# Supplementary Note: Sequential Redesign of an Antibody Fv against Cas2

Target, CRISPR-associated endoribonuclease Cas2 from Chloroflexota: MNRVIVTYDITDDKARKKISDCCLDYGLDRHQFSVFSGLLKPIHLRALAKALEPLTETGQVLIIQIAADDWEKRIEIGARP

Starting design, an antibody Fv with heavy (H:) and light (L:) chains, each numbered sequentially: VH: EVQLQQSGPELVQPGASVKISCKTSGYSETVKIMHWVKQSHGKSLEWIGGIYTGDGYTSYKQSFKDKATLTVDKSSSTAYMELNSLTSEDSAVYYCATFLFIYWGQGTLVTVSA VL: DILLTQSPAILSVSPGERVSFSCRASQSIEGLVHWFQQRINGSPRLLIEYATSLASGIPSRFSGSGSGTDFTLTINSVESEDIADYYCQQILQRPFTFGSGTKLEIK

Predicted structure:
Amino acid sequence: MNRVIVTYDITDDKARKKISDCCLDYGLDRHQFSVFSGLLKPIHLRALAKALEPLTETGQVLIIQIAADDWEKRIEIGARP
Amino acid sequence: EVQLQQSGPELVQPGASVKISCKTSGYSETVKIMHWVKQSHGKSLEWIGGIYTGDGYTSYKQSFKDKATLTVDKSSSTAYMELNSLTSEDSAVYYCATFLFIYWGQGTLVTVSA
Amino acid sequence: DILLTQSPAILSVSPGERVSFSCRASQSIEGLVHWFQQRINGSPRLLIEYATSLASGIPSRFSGSGSGTDFTLTINSVESEDIADYYCQQILQRPFTFGSGTKLEIK
């Protein structure tokens, strides 16, 4: 399993809601309004990317894979939403 | 491996409510979403809705929004579906299924007597 | 809602034969389709995930293919234990939908 971060900047309200719903369907945790993270097997990560692709007409989605030791070094400042 | 154990069969009166349970055993970190599926006698499967076990966020198929209520009890690793105002059309086998429908419960038969 | 059409409704074959199940989507679903087996009185069992990937513990006689709107489940040499109903499911978008199923009978 790989740790991933999904972040997006999408102006269309319907597409943005569909992206957040899709992230939740793939078992990701919300970290910020437009930021999700979680552990995904490679096959599920590829499927997530395919599911998100048609929702990007009014912006961008970025998916970053994080090595486990780098994830453990993360710094969180402030309260989560 | 994740295992999903559902509550037993229910025989209920029209107009009543029923609450079905789905208990997860095994590695629970992979069970972040619990889905519920209806299968009418000898027919295809129909997604009812899903619940995110972290914060209880729910999503329903439109036709089930006024029929089904999904909840979760994190302390017992148990998800619930309540069906209200039962009619004969609600007689079916109901399944819980995990994240991306990989693991399924054994099903709960609900029979609504005339 | 994305409609999945399975055909035929019933397949009847002899042991050892190759059989294929068809699932057609009303719009492109990007290969985001699962296949399930359901034996009499059983719960659905995942066979193929994402159109082509064999699920854990599933015999290699099962395979999946297709993309876009047309998907196929194949059993290359049918065994008596394969008597069951077979369903496809799309997982591209809510509401997640299933095909009406194809019943496999063994002569």
């Amino acid at each position: 399993m790989n740790r991933v971060i999904v972040t997006y900047d999408i102006t269309d309200d319907k597409a943005r809601k569909k992206i957040s719903d899709c992230c939740l369907d793939y078992g990701l945790d919300r970290h910020q309004f437009s930021v999700f993270s979680g552990l995904l097997k490679p096959i599920h990560l590829r499927a997530l990317a395919k599911a998100l692709e048609p929702l990007t007409e009014t912006g961008q989605v970025l998916i970053i894979q994080i090595a486990a030791d780098d994830w453990e070094k993360r710094i969180e400042i402030g309260a989560r939403p | 491996e994740v295992q999903l154990q559902q509550s037993g069969p229910e025989l209920v009166q029209p107009g009543a409510s029923v609450k079905i349970s789905c208990k997860t055993s095994g590695y629970s970190e992979t069970v972040k979403i619990m889905h519920w599926v209806k299968q009418s006698h000898g027919k295809s499967l129909e997604w009812i809705g899903g619940i995110y076990t972290g914060d209880g966020y729910t999503s329903y198929k439109q036709s089930f929004k006024d029929k089904a209520t999904l909840t979760v009890d994190k302390s017992s690793s148990t998800a619930y579906m309540e069906l209200n105002s039962l009619t004969s059309e609600d007689s079916a086998v109901y399944y819980c299924a995990t994240f991306l429908f990989i693991y399924w419960g054994q099903g709960t038969l609900v029979t609504v007597s005339a | 809602d994305i409609l999945l059409t399975q055909s035929p409704a019933i397949l009847s074959v002899s042991p050892g034969e190759r059989v294929s199940f068809s699932c057609r989507a009303s719009q492109s679903i990007e290969g985001l389709v699962h296949w399930f087996q359901q034996r009499i009185n059983g719960s659905p069992r995942l066979l193929i995930e994402y159109a082509t990937s064999l699920a854990s513990g599933i015999p290699s006689r099962f395979s999946g293919s297709g993309s876009g709107t047309d998907f196929t489940l194949t059993i290359n040499s049918v065994e008596s234990e394969d008597i069951a109903d077979y369903y496809c499911q799309q997982i591209l978008q809510r509401p997640f939908t299933f095909g009406s199923g194809t019943k496999l009978e063994i002569k």

The structures and binding effects given here are computed, not measured; they are plausible, but remain predictions.

## Round 1

Predicted outcome for H:K32L + H:Y57L + L:R94H: a large loss of affinity. The incumbent, here the starting design, stays. In it, H:Lys32 forms a salt bridge with target Asp29, H:Tyr57 hydrogen-bonds to target Lys17 and Asp21, and L:Arg94 forms salt bridges with target Asp21 and Asp25. The variant's binding pose is not predicted confidently, so its new contacts are unknown. Leucine cannot replace the charge of H:Lys32, which probably contributes to the loss.

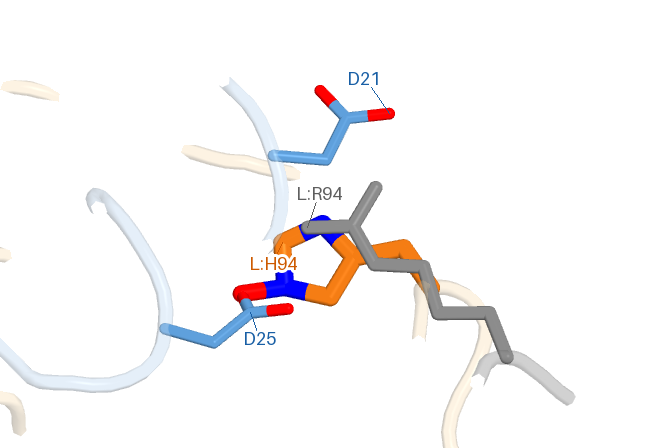
Close-up of L:R94H near target Asp21 and Asp25, with the old side chain in gray, the new one in orange and target residues in blue. In every panel, a dashed line is a polar contact in that particular model; the text follows the consensus of the predictions, so the two can differ.

## Round 2

By the model's reckoning, the H:K32L + H:F99W + L:L32K variant is a far weaker binder than the incumbent, which is kept. H:Lys32 again gives up its salt bridge with target Asp29. H:Phe99 has only marginal contact with target Asp25 and Tyr26, whereas L:Leu32 packs against target Ala47, Lys50 and Ala51. No reliable pose emerges for the variant. L:K32 would probably bring a positive charge close to target Lys50, an unfavorable pairing.

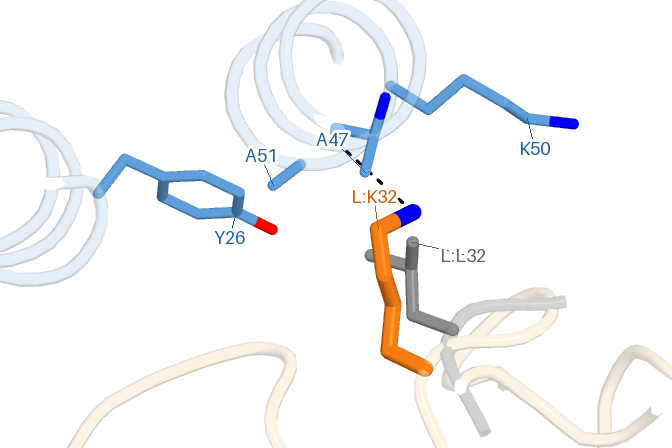
Close-up of L:L32K near target Tyr26, Ala47, Lys50 and Ala51.

## Round 3

Given H:E29Y + L:R94K, the variant is expected to fall far short of the incumbent in binding the target, and neither change is carried forward. H:Glu29 has no steady target contact beforehand, while L:Arg94 packs on target Asp21 and pairs with both Asp21 and Asp25. The variant's pose is too uncertain to read. Lysine keeps the positive charge, so charge alone may not be enough at L:94, though H:E29Y could share the blame.

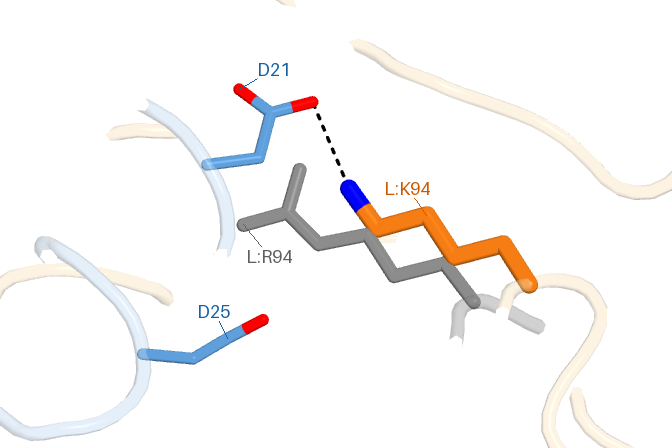
Close-up of L:R94K near target Asp21 and Asp25.

## Round 4

With H:E29D + H:K32D in place, the binder is predicted to underperform the incumbent by a wide margin, so the incumbent stands. H:Glu29 makes no steady contact, and aspartate there keeps the same charge. H:Lys32 packs on target Gly27 and forms the salt bridge with target Asp29. The new arrangement cannot be placed confidently, but H:K32D probably replaces an attraction to Asp29 with a repulsion.

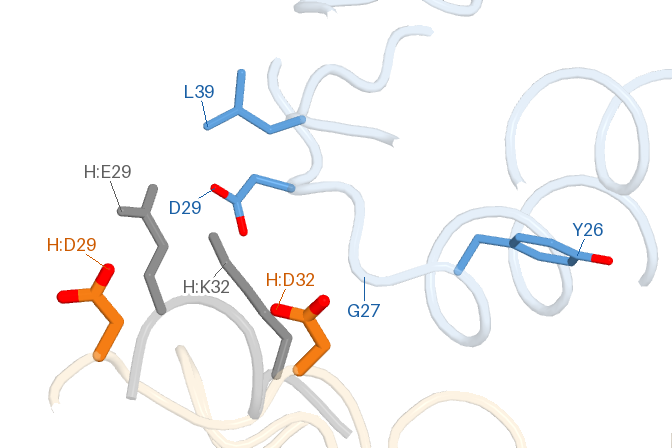
Close-up of H:K32D and H:E29D near target Tyr26, Gly27, Asp29 and Leu39.

## Round 5

When L:S53G + L:F96I is modeled, the complex with the target is strongly destabilized in the prediction, and the incumbent remains. L:Ser53 only grazes target Ile43, and L:Phe96 packs on target Asp25. After the changes, neither position keeps a steady contact. Isoleucine is smaller than phenylalanine and lacks its ring, which may explain the lost packing, but the two effects are not separated.

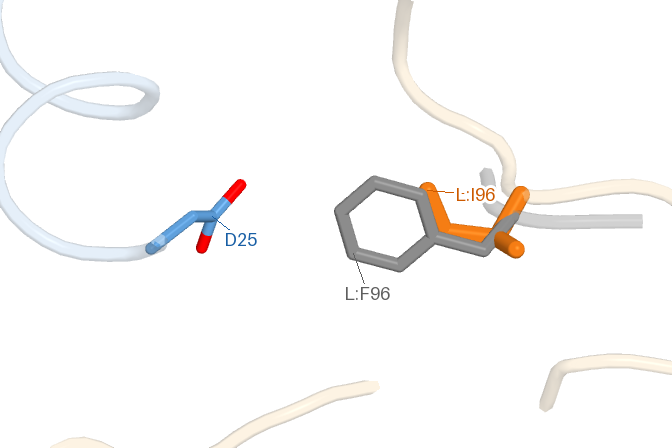
Close-up of L:F96I near target Asp25.

## Round 6

Re: H:Y52I + H:F99D on this binder, the model expects it to bind the target much more loosely. The incumbent is retained. H:Tyr52 packs on target Leu24 and hydrogen-bonds to target Asp29 and to the backbone of Leu28; H:Phe99 lightly touches target Asp25 and Tyr26. The variant has no trustworthy pose. Isoleucine lacks tyrosine's hydroxyl, so those hydrogen bonds are probably lost.

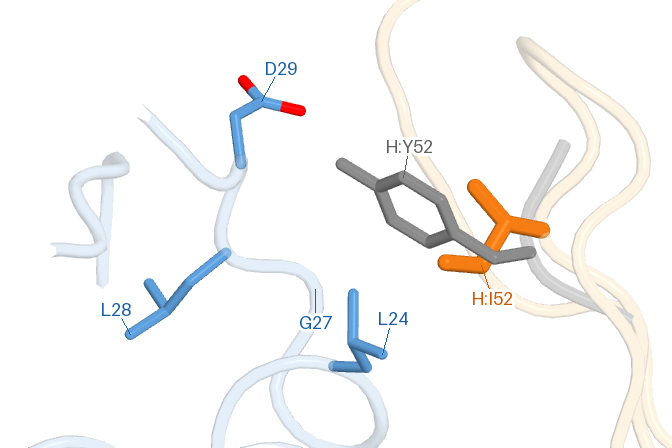
Close-up of H:Y52I near target Leu24, Gly27, Leu28 and Asp29, with the variant laid onto the earlier design's pose.

## Round 7

Predicted outcome for H:K32N + L:Y50E + L:R94H: a large loss of affinity, leaving the incumbent in place. H:Lys32 and L:Arg94 supply the salt bridges to target Asp29 and to Asp21 and Asp25. L:Tyr50 packs on target Ile43, His44 and Ala47 and hydrogen-bonds to His44. The model gives no dependable pose for the variant. Asparagine has no charge to offer Asp29, a likely contributor among three changes.

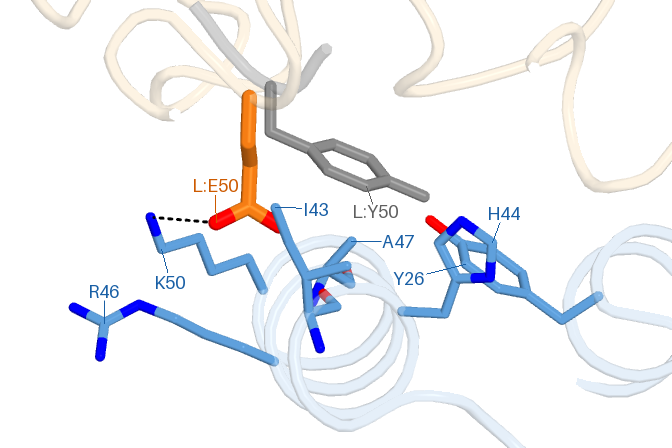
Close-up of L:Y50E near target Tyr26, Ile43, His44, Arg46, Ala47 and Lys50.

## Round 8

By the model's reckoning, the H:I33M + H:Y57R variant is a stronger binder than the incumbent, and both changes are carried forward. H:Met33 keeps the packing on target Leu24 and Asp25 and adds Asp21. H:Arg57 trades tyrosine's contacts for a salt bridge with target Asp21 and a hydrogen bond to Ser20, despite sitting near positively charged Lys17 and Arg30. H:Lys32 also packs more widely, while L:Arg94 loses its salt bridge with Asp21 but keeps the one with Asp25. The new charge pairing plausibly helps, though the two changes are not separated.

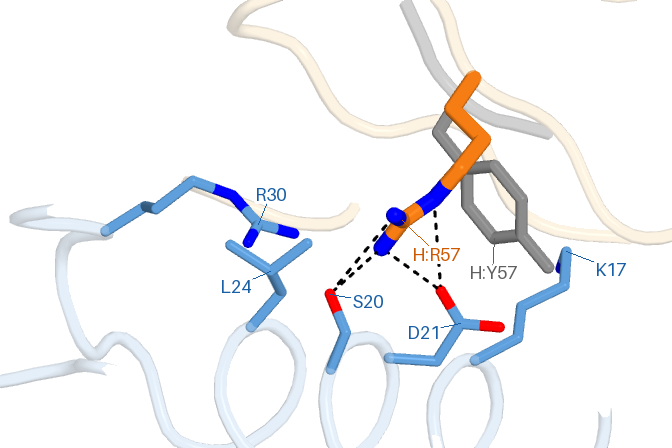
Close-up of H:Y57R near target Lys17, Ser20, Asp21, Leu24 and Arg30, with the old binder laid onto the new pose.

## Round 9

Given H:T30L + L:E30D + L:Q93G, the variant is expected to surpass the incumbent in binding the target, and all three changes are kept. Yet little changes at these positions: H:Leu30 still only brushes target Gly27, L:Asp30 still packs on target Lys50 while lying near Glu53, and position L:93 has no steady contact before or after. Elsewhere, H:Lys32 gains a hydrogen bond to the backbone of Gly27. The contacts do not clearly explain the improvement.

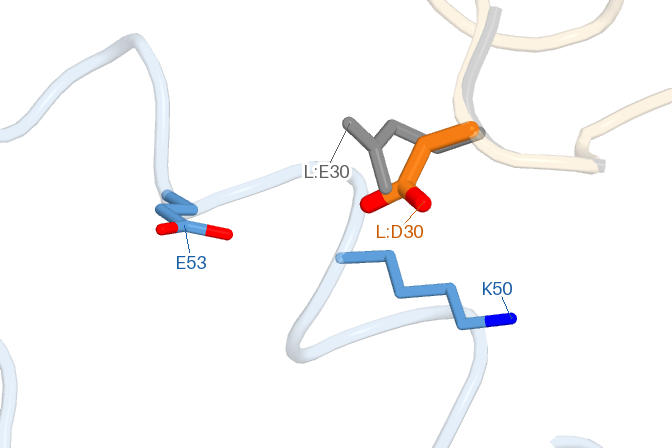
Close-up of L:E30D near target Lys50 and Glu53.

## Round 10

With H:M33Q + L:R94Q in place, the binder is predicted to underperform the incumbent, so methionine and arginine stay. H:Met33 packs on target Asp21, Leu24 and Asp25; glutamine instead hydrogen-bonds to the backbone of Asp25. At L:94, a hydrogen bond to Asp25 replaces the salt bridge. H:Tyr52 gains contacts with Asp25, but H:Lys32 loses packing on Leu24, Leu28 and Asp29. Losing the positive charge at L:94 probably weakens the pairing with Asp25.

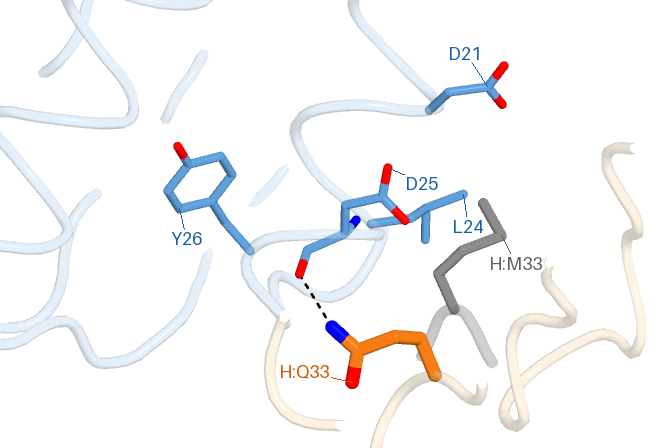
Close-up of H:M33Q near target Asp21, Leu24, Asp25 and Tyr26.

## Round 11

When H:L100I + L:L92M is modeled, the complex with the target is stabilized in the prediction, and both changes join the incumbent. H:Ile100 preserves leucine's contacts: packing on target Asp25 and Tyr26 and a backbone-to-backbone hydrogen bond with Asp25. L:Leu92 only skims target Ala51 and Pro54, whereas L:Met92 packs on Pro54, perhaps because its longer side chain reaches farther. H:Tyr52 regains its hydrogen bond to Asp29 and H:Phe99 packs on Leu40, while H:Lys32 loses some contacts with Gly27 and Leu28.

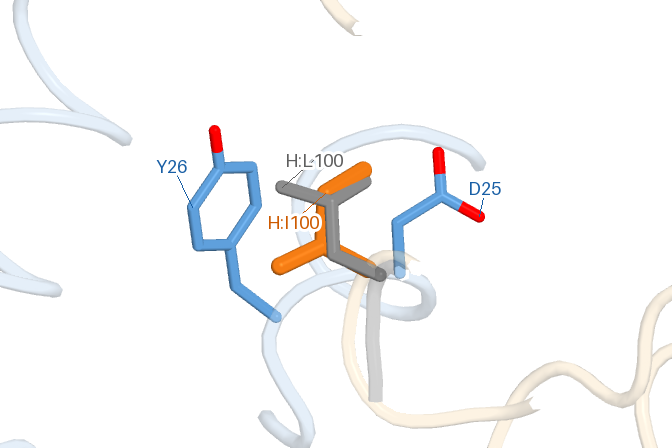
Close-up of H:L100I near target Asp25 and Tyr26.

## Round 12

Re: H:K32Y + L:L32V + L:Y50N on this binder, the model expects it to bind the target much more loosely. None of the three is adopted. H:Tyr32 has no steady contact where lysine formed a salt bridge with target Asp29. L:Val32 keeps packing on target Lys50 but not on Ala47 or Ala51. L:Asn50 still packs on Ile43 and Ala47 but loses Tyr26 and His44. Smaller side chains at both light-chain positions probably leave less contact surface.

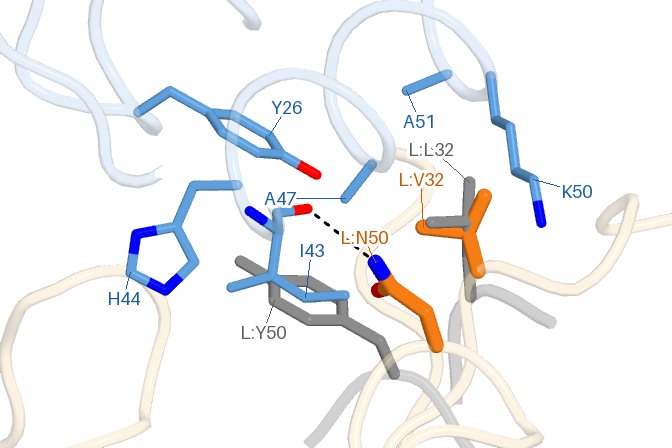
Close-up of L:Y50N and L:L32V near target Tyr26, Ile43, His44, Ala47, Lys50 and Ala51.

## Round 13

Predicted outcome for H:R57K + L:S53I + L:I91Q: a loss of affinity, and the incumbent holds. H:Arg57 now lies near target Arg30 without a favorable contact, and lysine makes no steady one. L:Ile53 gains packing on target Ile43, while L:Gln91 touches Ala51 only lightly. Elsewhere, H:Tyr52 loses its hydrogen bond to Asp29 and L:Tyr50 its hydrogen bond to His44. Those losses may outweigh the gains, but the contacts do not single out a cause.

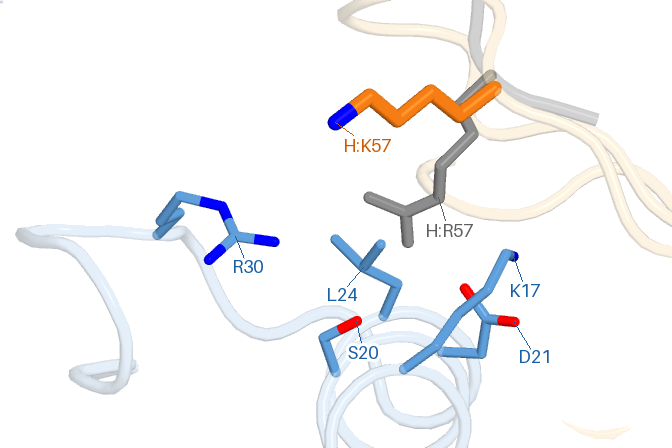
Close-up of H:R57K near target Lys17, Ser20, Asp21, Leu24 and Arg30.

## Round 14

By the model's reckoning, the H:H35R + H:Y52W variant is a weaker binder than the incumbent, which continues unchanged. H:Arg35 forms a salt bridge with target Asp25 where histidine made a hydrogen bond. H:Trp52 packs on target Leu24 and Asp29 but loses tyrosine's hydrogen bond to Asp29. H:Met33 also stops packing on Asp21 and Asp25. The added salt bridge evidently does not compensate in the model; the missing tyrosine hydroxyl may be part of the reason.

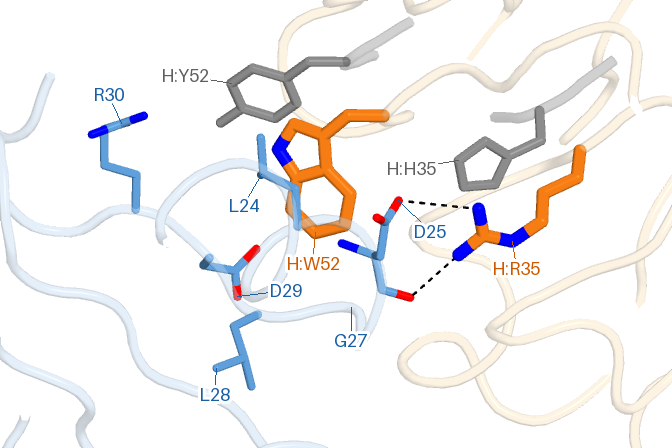
Close-up of H:Y52W and H:H35R near target Leu24, Asp25, Gly27, Leu28, Asp29 and Arg30.

## Round 15

Given H:L30F + L:L32Y + L:Y50P, the variant is expected to fall far short of the incumbent in binding the target, and all three changes are dropped. H:Phe30 loses even leucine's faint touch on target Gly27. L:Tyr32 gains packing on Pro54 and a hydrogen bond to the backbone of Ala51, but no longer packs on Ala47. L:Pro50 barely reaches Ile43. Proline has neither the ring nor the hydroxyl of tyrosine, which probably accounts for the contacts lost there.

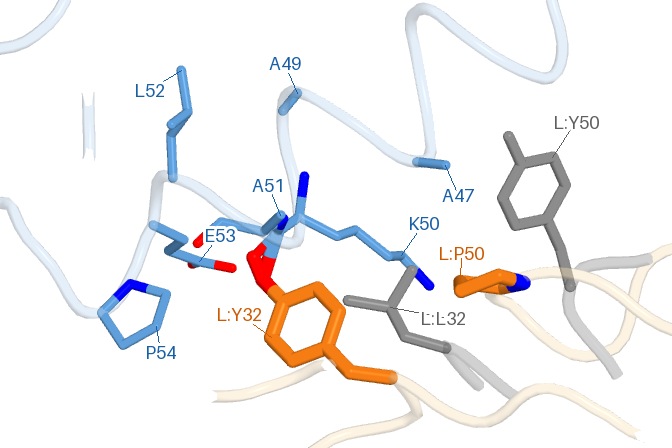
Close-up of L:L32Y and L:Y50P near target Ala47, Ala49, Lys50, Ala51, Leu52, Glu53 and Pro54.

## Round 16

With H:K32T + H:S59A in place, the binder is predicted to underperform the incumbent by a wide margin, and neither change is accepted. H:Thr32 hydrogen-bonds to the backbone of target Leu24 but loses the salt bridge with Asp29 and the packing around it. Position H:59 has no steady contact with either residue. Losing the lysine's charge is therefore the likelier cause, though the pair was not separated.

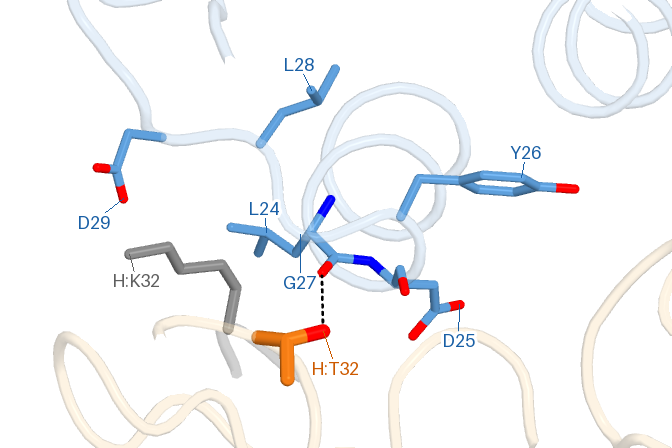
Close-up of H:K32T near target Leu24, Asp25, Tyr26, Gly27, Leu28 and Asp29.

## Overall best design

The round 11 design is the overall best, predicted to bind far more strongly than the start. It carries H:T30L + H:I33M + H:Y57R + H:L100I and L:E30D + L:L92M + L:Q93G.

Final design: VH: EVQLQQSGPELVQPGASVKISCKTSGYSELVKMMHWVKQSHGKSLEWIGGIYTGDGRTSYKQSFKDKATLTVDKSSSTAYMELNSLTSEDSAVYYCATFIFIYWGQGTLVTVSA VL: DILLTQSPAILSVSPGERVSFSCRASQSIDGLVHWFQQRINGSPRLLIEYATSLASGIPSRFSGSGSGTDFTLTINSVESEDIADYYCQQIMGRPFTFGSGTKLEIK

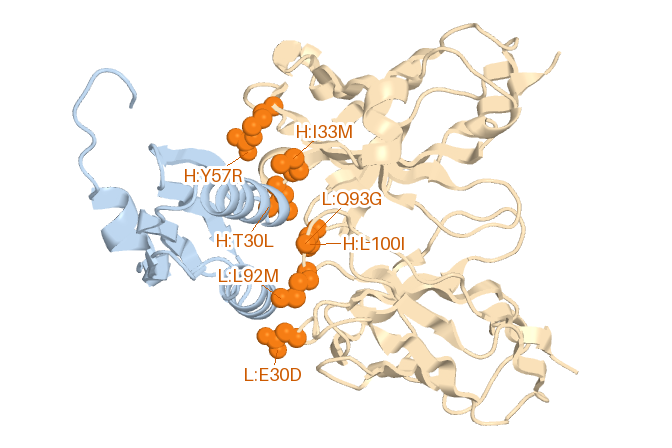
The whole final complex, with the target in pale blue, the binder in pale orange and the side chains that differ from the start as orange spheres.

## What this target wants from a binder

The predictions favor a positive charge at H:32, facing target Asp29: leucine, aspartate, asparagine, tyrosine and threonine all accompany large losses, though always alongside other changes. Arginine is favored at L:94, near Asp21 and Asp25; histidine, lysine and glutamine all appear in weaker variants, again never alone.

Tyrosine is favored at H:52, where it can both pack on Leu24 and hydrogen-bond to Asp29, and at L:50, where it packs around Ile43, His44 and Ala47. Leucine suits L:32, beside Ala47, Lys50 and Ala51; lysine, valine and tyrosine there all come with large losses. Methionine at H:33 and L:92 and isoleucine at H:100 belong to improved combinations, so hydrophobic side chains look suitable there, but their separate contributions remain unknown. So does that of arginine at H:57, whose early salt bridge with Asp21 is absent from the final model.

The predictions advise against negative charge at H:32, loss of the aromatic ring at L:50, and trading established contacts for a single new polar one.